User: What surface does this minibinder cover? The target is 2-hydroxyhepta-2,4-diene-1,7-dioate isomerase from Actinomycetota.

Target sequence: MRIARYAPADGDPAFGIVELAADGGDHPDTIAQITGDPVAGPVQYTGARVNLADVRLLSPVIPRSKIIGVGRNYPAPGTGRPDPGSTRAAGDGSAASAGVGQGSADSSSLMTFLKPNTAVIGPDSPIVRPDDCTDLQVEGELAVVIGRICKDVPVERAQEAIFGFTVANDVTADGDWGADDMIRVKGSDTFCPLGPWMVTHFSVAEAGNVRLRTTVDGTVCQESSTSEMIRSVSELVSEISSRLTLLPGDVILTGTPAGAATVVPRQQVEVEIEGIGTLVNSVVAGQNAVVEG

Starting binder: MTAKEFLATISLDQLAYLVIRSLIQDHGFVFRKNEYGAVRELLQDPEIRDAIEEIEFDPTDFDDVDKFIYRAARLVLKALERRRQ

In silico complex, binder last:
């Protein structure tokens, strides 16, 4: 199923099941409303149905606890080794990867970090470039939505912990503060776009073998497959849950392939994952105080 | 439960936090520096406060609480946009 959180122009937010015309038939794309948040508990159809074009999509999940990001989970171009620079600003050397040392590219150097849940925005909402940022980077990622309280999950049971999957943009800033300031680098408001909806019908094997593409103003910047991930979805869930208790609605960002792009205000970013959808956000400048009353 | 009864159980600052969060996360609002304080002020404006207090919801249902905050944030959003004009 495709599960969206949406709002009509003058109505309340709701969850619903998305049915696309491309799945077969001459009908428009629609959302069948459900009674609540399916991550939080059992839901039923309300009987209401809306056209997808008539509503605004919101983030399909806002974690009440945490977002865990993963760096170096894709090979560097042409080497077959982990990309050391998923957290670095485009067009410059990465300070975040500088501590790995020359030639260290093994998977034991996989990086994990937190994004605060206040970073989340939905489709079509603006990514705000901070005033003190020198480079803003977009990073297309498969996101895992956790469905159960869990700890120490064995790899073979990872599917049981997962509610579903969505598209994410792991927004990253560089500035004079240095790469070790993970709040400024990864954690600003708007730095975790999620959407357009989440899918619940992927197995971990299917999620680990889908195309991912990022475009900025129509130019392809990333084009890869989740089959290139060094750690699988199951391995990430197992490894992260050995350190942290995972809660329903927690999100794991599974890493980004090579080609992460620098963006500036007025540009539009699209992250597409095969079988999920396309997440679209614009970039805007942070604004100074207005001289007024 | 009415919003008036719920609002008696939380501080103005707690409400302002939830509204600011929804303005960013749900409504796509980009704050100017002065506008954070304006949210707290607008939540005390009689017209806006009365409209918020008329919303009915079930505070024991997280989905209903989220809808309440979304609606409150939308009322504040409209006022913030008017101030910018």
């Amino acid at each position: 199923m495709r599960i969206a959180r949406y709002a009509p122009a003058d109505g309340d937010p709701a969850f619903g099941i998305v049915e696309l015309a491309a799945d077969g038939g001459d009908h428009p794309d629609t959302i069948a409303q459900i009674t609540g948040d399916p991550v939080a508990g059992p839901v039923q159809y309300t009987g209401a149905r809306v056209n997808l074009a008539d509503v605004r999509l919101l983030s399909p999940v806002i974690p009440r606890s945490k977002i865990i990001g993963v760096g170096r989970n894709y090979p560097a171009p042409g080497t077959g080794r982990p990309d050391p620079g998923s957290t670095r600003a485009a067009g410059d050397g990465s300070a975040a990867s500088a501590g790995v040392g020359q030639g260290s590219a093994d998977s034991s150097s996989l990086m994990t970090f937190l994004k605060p849940n206040t970073a989340v925005i939905g489709p079509d909402s603006p990514i705000v470039r901070p005033d003190d940022c020198t480079d803003l980077q977009v990073e297309g990622e498969l996101a895992v939505v956790i469905g159960r309280i869990c700890k120490d999950v064995p790899v073979e049971r990872a599917q049981e912990a997962i509610f579903g999957f969505t598209v994410a943009n792991d927004v990253t800033a560089d500035g004079d503060w240095g790469a070790d300031d993970m709040i400024r680098v990864k954690g600003s408001d708007t730095f975790c776009p999620l959407g357009p909806w989440m899918v619940t019908h992927f197995s971990v094997a299917e999620a680990g073998n889908v195309r991912l593409r990022t475009t900025v103003d129509g130019t392809v910047c990333q084009e890869s497959s989740t089959s290139e991930m060094i750690r699988s979805v199951s391995e990430l869930v197992s490894e992260i849950s050995s350190r942290l208790t995972l809660l329903p609605g927690d999100v794991i960002l599974t890493g980004t392939p090579a080609g992460a792009a620098t963006v500036v205000p007025r540009q539009q970013v699209e992250v597409e994952i095969e079988g999920i959808g396309t997440l679209v956000n614009s970039v805007v400048a942070g604004q100074n105080a207005v001289v007024e009353g | 439960m009415t919003a008036k009864e719920f609002l008696a159980t939380i501080s103005l600052d707690q409400l302002a936090y939830l509204v600011i969060r929804s303005l960013i996360q749900d409504h796509g609002f980009v704050f100017r520096k002065n506008e954070y304080g304006a949210v707290r002020e607008l939540l005390q404006d009689p017209e806006i406060r009365d409209a918020i207090e008329e919303i009915e919801f079930d505070p024991t249902d997280f989905d209903d609480v989220d809808k309440f905050i979304y609606r409150a944030a939308r009322l504040v959003l409209k006022a913030l946009e008017r101030r910018r004009q």

Expert: It covers a patch made largely of loops, including target A7 to P13, with charged target residues R5, R56 and R64 and a nonpolar spot at target P126 and V128. The binder meets it mainly through helix 2, the following loop and helix 5. All structures and binding effects here are computed predictions, and none is a laboratory measurement.

User: What does the first step, A3G in the binder, do?

Expert: A3G is predicted to be beneficial and joins the running best. Neither residue at this helix 1 position holds a target contact. Binder Q25 gains packing on target T118 and binder R32 loses its hydrogen bond to target Q287, so any effect seems indirect.

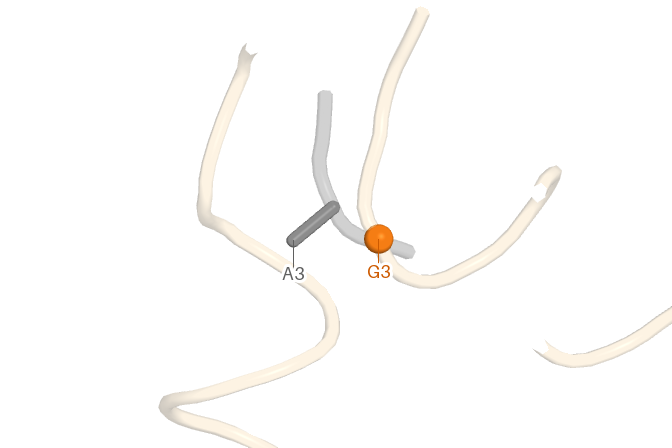
A3G, with no target residue near enough to draw; close-ups show old side chains in gray, new ones in orange and target residues in blue. Dashes in these pictures mark polar contacts in a single prediction; a bond that most other predictions lack is treated as absent in the text.

User: What about D50R/F57L?

Expert: The modelled interaction gets weaker, and the pair is dropped. Position 50 in helix 4 and loop position 57 lack steady target contacts before and after. Binder Q25 loses its packing on target T118, but that explains little about either substitution.

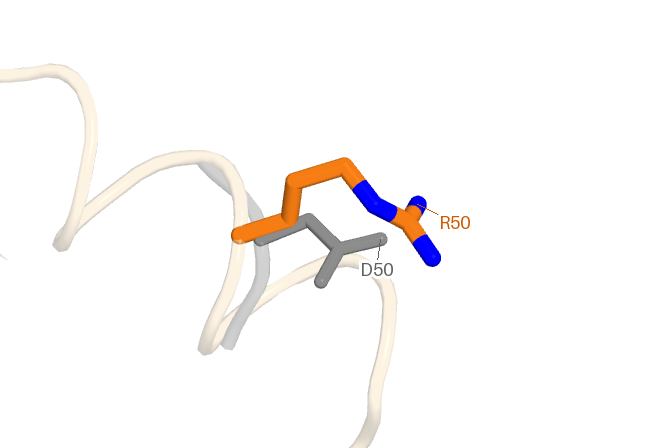
D50R, with no target residue close by.

User: How does S22N/D63N/D64M/Y70F fare?

Expert: It is predicted to be beneficial, and all four carry forward. In a binder loop, D63 only grazes target F15 and G36, whereas N63 packs against G36 and hydrogen-bonds to its backbone. An amide can donate a hydrogen bond where a carboxylate cannot, which may help. In helix 5, binder F70 keeps the ring's contact with target P13 and adds A7. Positions 22 and 64 make no steady contact, and no single substitution can be credited.

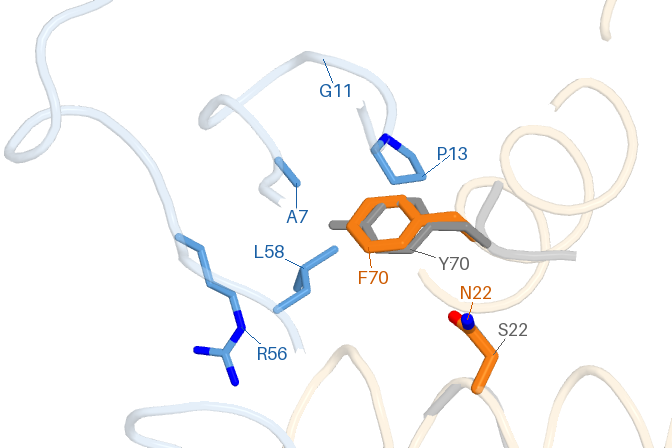
Y70F and S22N, with target A7, G11, P13, R56 and L58.

User: And D26I/K67M?

Expert: The modelled interaction gets much weaker, so the running best stays. In helix 2, binder I26 retains the backbone hydrogen bond to target R56 and packing on L58, but cannot form aspartate's salt bridge with R5. In helix 5, binder M67 touches target D12 but loses lysine's contact with P13. Both remove charges that complement the target, a plausible cost despite a new salt bridge from binder D66 to target R5.

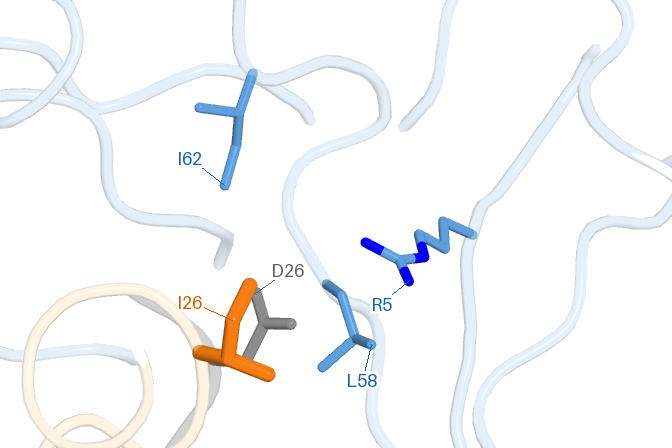
D26I, with target R5, L58 and I62.

User: What happens with F70Y?

Expert: F70Y is predicted to be neutral, and phenylalanine stays. Either ring rests on target A7 and P13, although binder K67 loses its P13 contact with tyrosine present. The hydroxyl appears to matter little, which suggests the earlier gain owes more to the other substitutions.

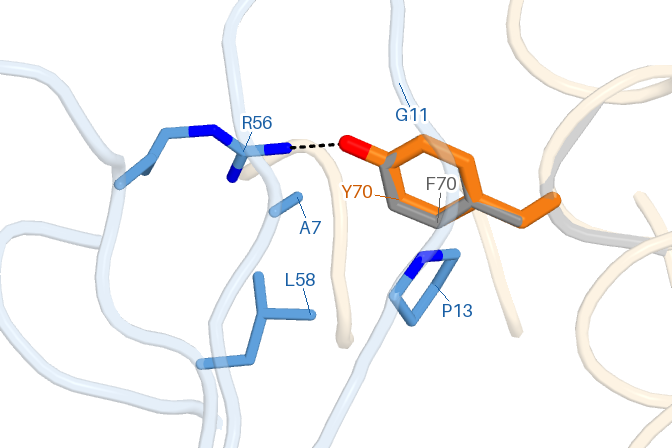
F70Y, with target A7, G11, P13, R56 and L58.

User: What comes of R21W/K67R/R84M?

Expert: This step is predicted to be strongly deleterious and is discarded. In the running best, binder R21 in helix 2 lies against target T118, binder K67 lies against target D12 and P13, and binder R84 has no steady contact. The variant cannot be placed reliably on the target, so there are no new contacts to interpret. Bulkier side chains at 21 or 67 might crowd the interface, but that is conjecture.

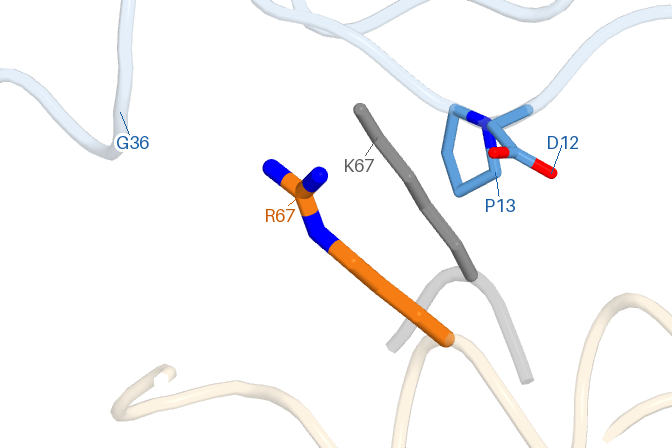
K67R, with target D12, P13 and G36.

User: How about F62Y/D66N?

Expert: The modelled interaction is essentially unchanged, and neither is kept. In the binder loop, Y62 covers target D37 and A40 just as phenylalanine does. Binder D66 in helix 5 only brushes target P13 in this comparison, and N66 has no steady contact, so little seems to be lost.

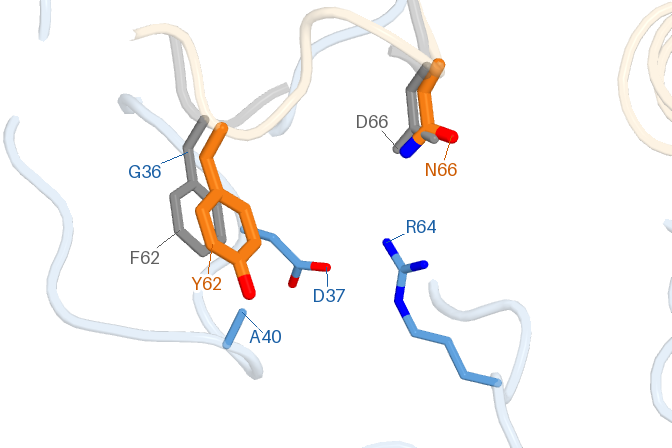
F62Y and D66N, with target G36, D37, A40 and R64.

User: And F6Y?

Expert: The prediction is neutral, so binder F6 remains. Neither ring at this helix 1 position engages the target, which fits the lack of effect.

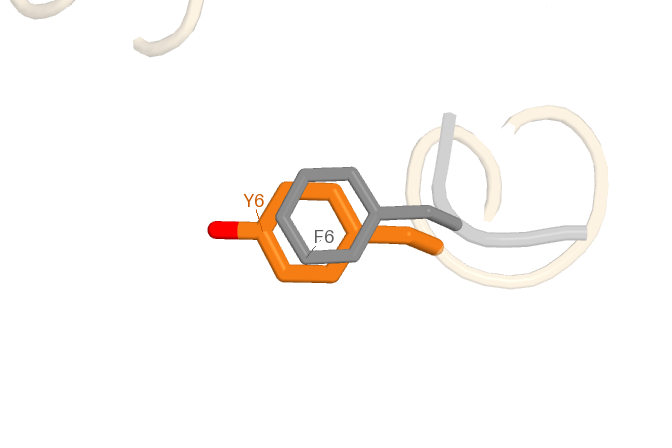
F6Y, with no target residue in drawing range.

User: What does V30A/F70D do?

Expert: It makes the modelled interaction far weaker and is set aside. Binder V30, in the loop after helix 2, nestles against target P126, V128 and V284, while the smaller alanine only skims the latter two. Binder D70 keeps target P13 but loses A7, and puts a charge where a ring covered nonpolar surface. Lost hydrophobic packing at either site or both probably outweighs a new salt bridge between binder R74 and target D12.

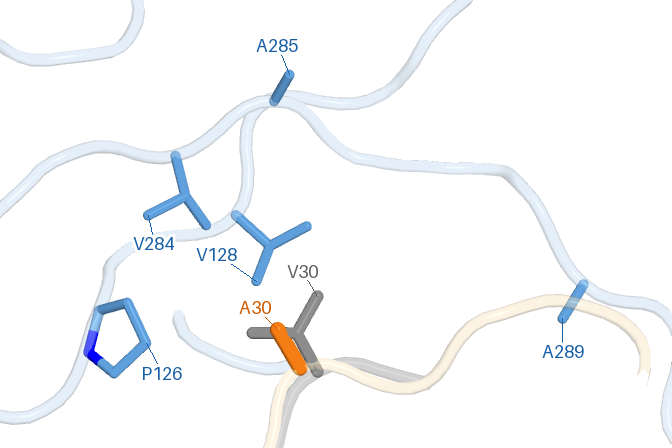
V30A, with target P126, V128, V284, A285 and A289.

User: What about F31L/T60S?

Expert: The pair is predicted to be beneficial and enters the running best. Both are loop positions without steady target contacts before or after, and binder V30 even loses its packing on target V284. The contacts do not explain this gain.

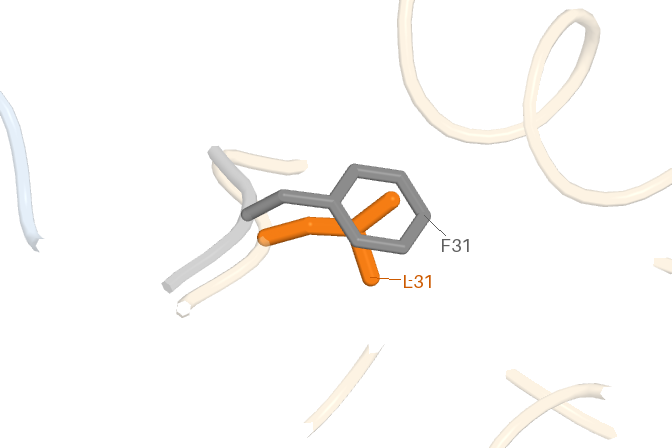
F31L, with no target residue nearby.

User: How does D26V fare?

Expert: The modelled interaction gets weaker, so aspartate stays. Like isoleucine, binder V26 keeps the backbone hydrogen bond to target R56 and packing on L58 while losing the salt bridge to R5. Added contacts from binder Q25 to target T118 and binder H27 to target R56 do not compensate. This substitution stands alone, so it more directly supports a need for negative charge here, though valine also suits helices poorly.

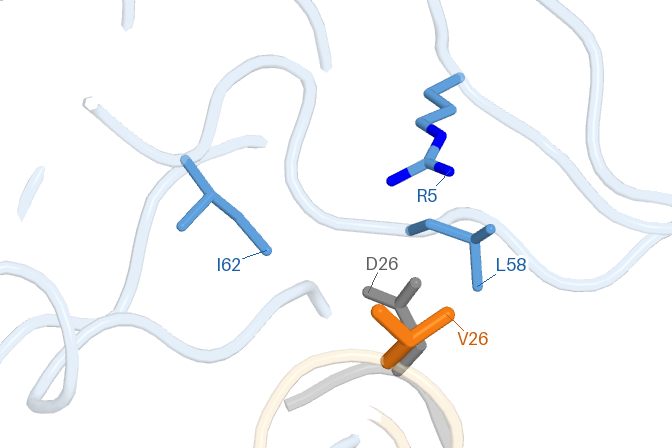
D26V, with target R5, L58 and I62.

User: And Y17E/E56V/F62L?

Expert: These are predicted to be beneficial together, and all carry forward. Binder E17 in helix 2 gives up tyrosine's faint touch on target T118, and loop position 56 stays out of contact. Binder L62 loses the ring's packing on target D37 and A40, while binder F57 now reaches target D12. The loop may settle differently, but the individual contributions are unresolved.

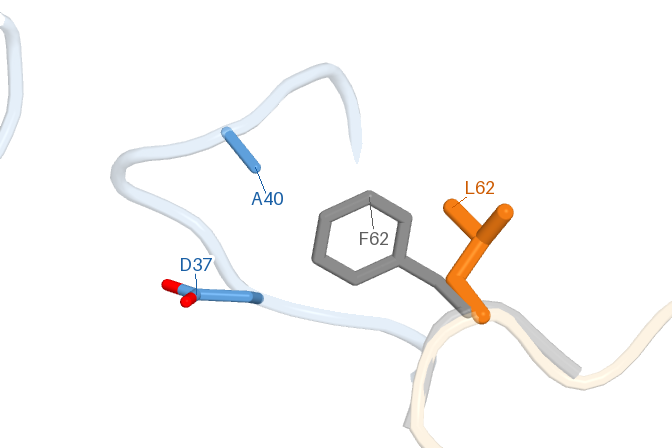
F62L, with target D37 and A40.

User: What happens with L77M?

Expert: It is predicted to be neutral and is not adopted. Neither side chain at this helix 5 position contacts the target steadily. The salt bridge from binder D66 to target R64 disappears, suggesting that this pairing is dispensable.

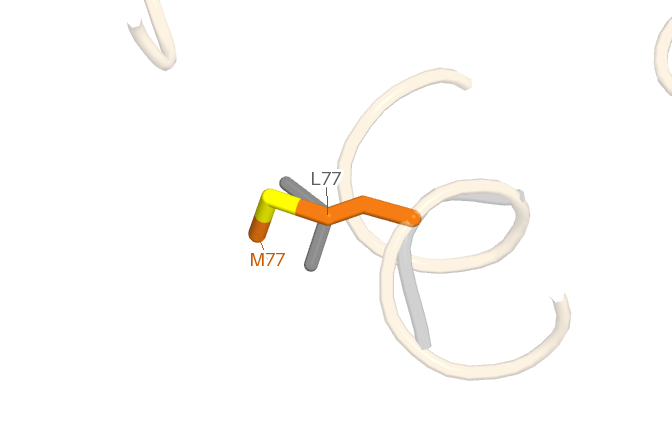
L77M, with no target residue close enough to show.

User: How about T9I/A51G/F57L?

Expert: The prediction is deleterious, leaving the running best as it is. Positions 9 in helix 1 and 51 in helix 4 remain out of contact. Binder L57 hardly reaches target D12, where phenylalanine packs, and binder N63 loses its packing on target G36. F57L also appears in the earlier weakened variant, when F57 has no target contact, so the ring might support the binder's own loop. It is never tested alone, however.

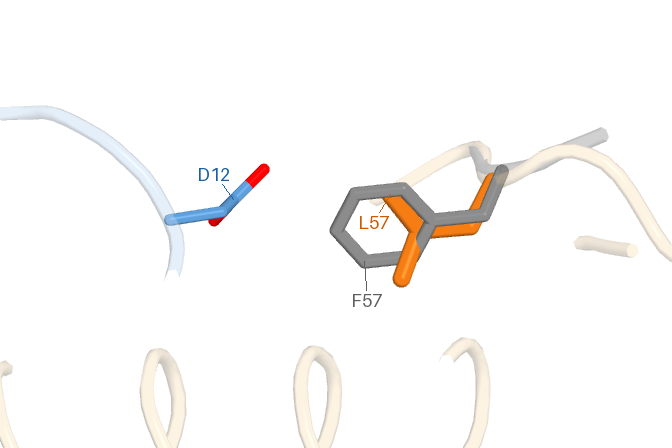
F57L, with target D12.

User: What does V30Q/R71Y do?

Expert: The modelled interaction gets much weaker, and both are rejected. Binder Q30 keeps target V128, reaches Q287 and hydrogen-bonds to the A285 backbone, but leaves P126. In helix 5, binder Y71 loses arginine's salt bridge to target D12 and makes no steady contact in its place. Binder F57 also loses target D12. The new polar contact apparently cannot repay the lost charge pairing and nonpolar fit, though their shares are unknown.

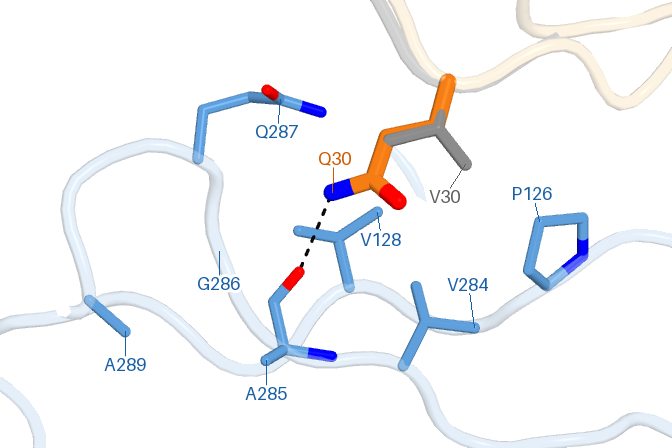
V30Q, with target P126, V128, V284, A285, G286, Q287 and A289.

User: And G37L?

Expert: G37L is predicted to be deleterious, so glycine stays. Neither residue at this helix 3 position has a steady target contact. Leucine might disturb the binder's own packing, but the interface offers no explanation.

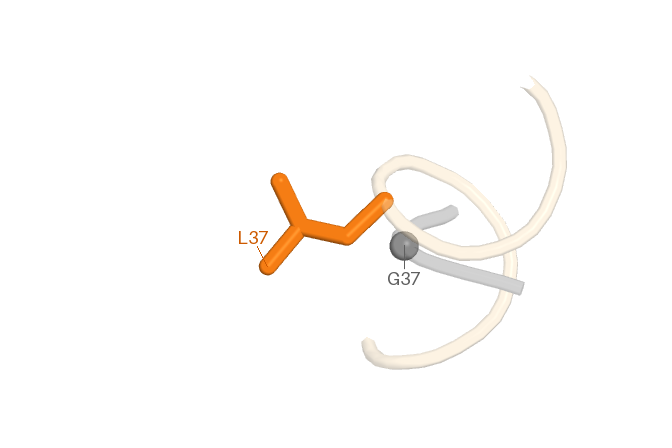
G37L, with no target residue in range.

User: Which design is best overall, and what does this target want?

Expert: The best carries A3G/Y17E/S22N/F31L/E56V/T60S/F62L/D63N/D64M/Y70F. Its predicted binding is far stronger than the starting design's, and its interface is modelled with confidence.

Final binder: MTGKEFLATISLDQLAELVIRNLIQDHGFVLRKNEYGAVRELLQDPEIRDAIEEIVFDPSDLNMVDKFIFRAARLVLKALERRRQ

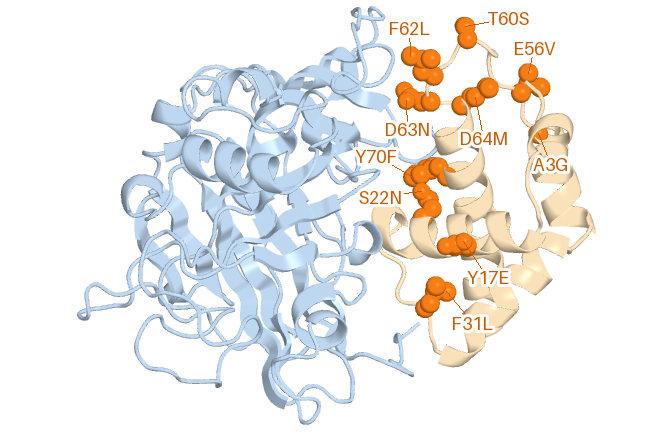
The final complex, with the target in pale blue, the binder in pale orange and side chains that differ from the start as orange spheres.

The predictions favor an aspartate at binder position 26 facing target R5, the best-isolated preference. Combined substitutions also point to valine at binder 30 against target P126 and V128, an aromatic ring at binder 70 over target A7 and P13, and binder K67 and R71 beside target D12.

Around these, the favored design has binder R21 on target T118, binder I24 on target D189 and binder F57 on target D12. Its hydrogen bonds to the target backbone come from binder Q25 to N117 and V120, binder N63 to G36, and binder R74 to G11. None of these is tested alone.

The predictions argue against nonpolar replacements at binder 26 and leucine at 37. Less certainly, they disfavor shrinking binder 30 or making it polar, putting an acid at 70, losing the ring at 57 and removing positive charge at 67 or 71. Several predicted gains arise away from any contact, so they favor keeping these anchors while exploring the supporting helices and loops.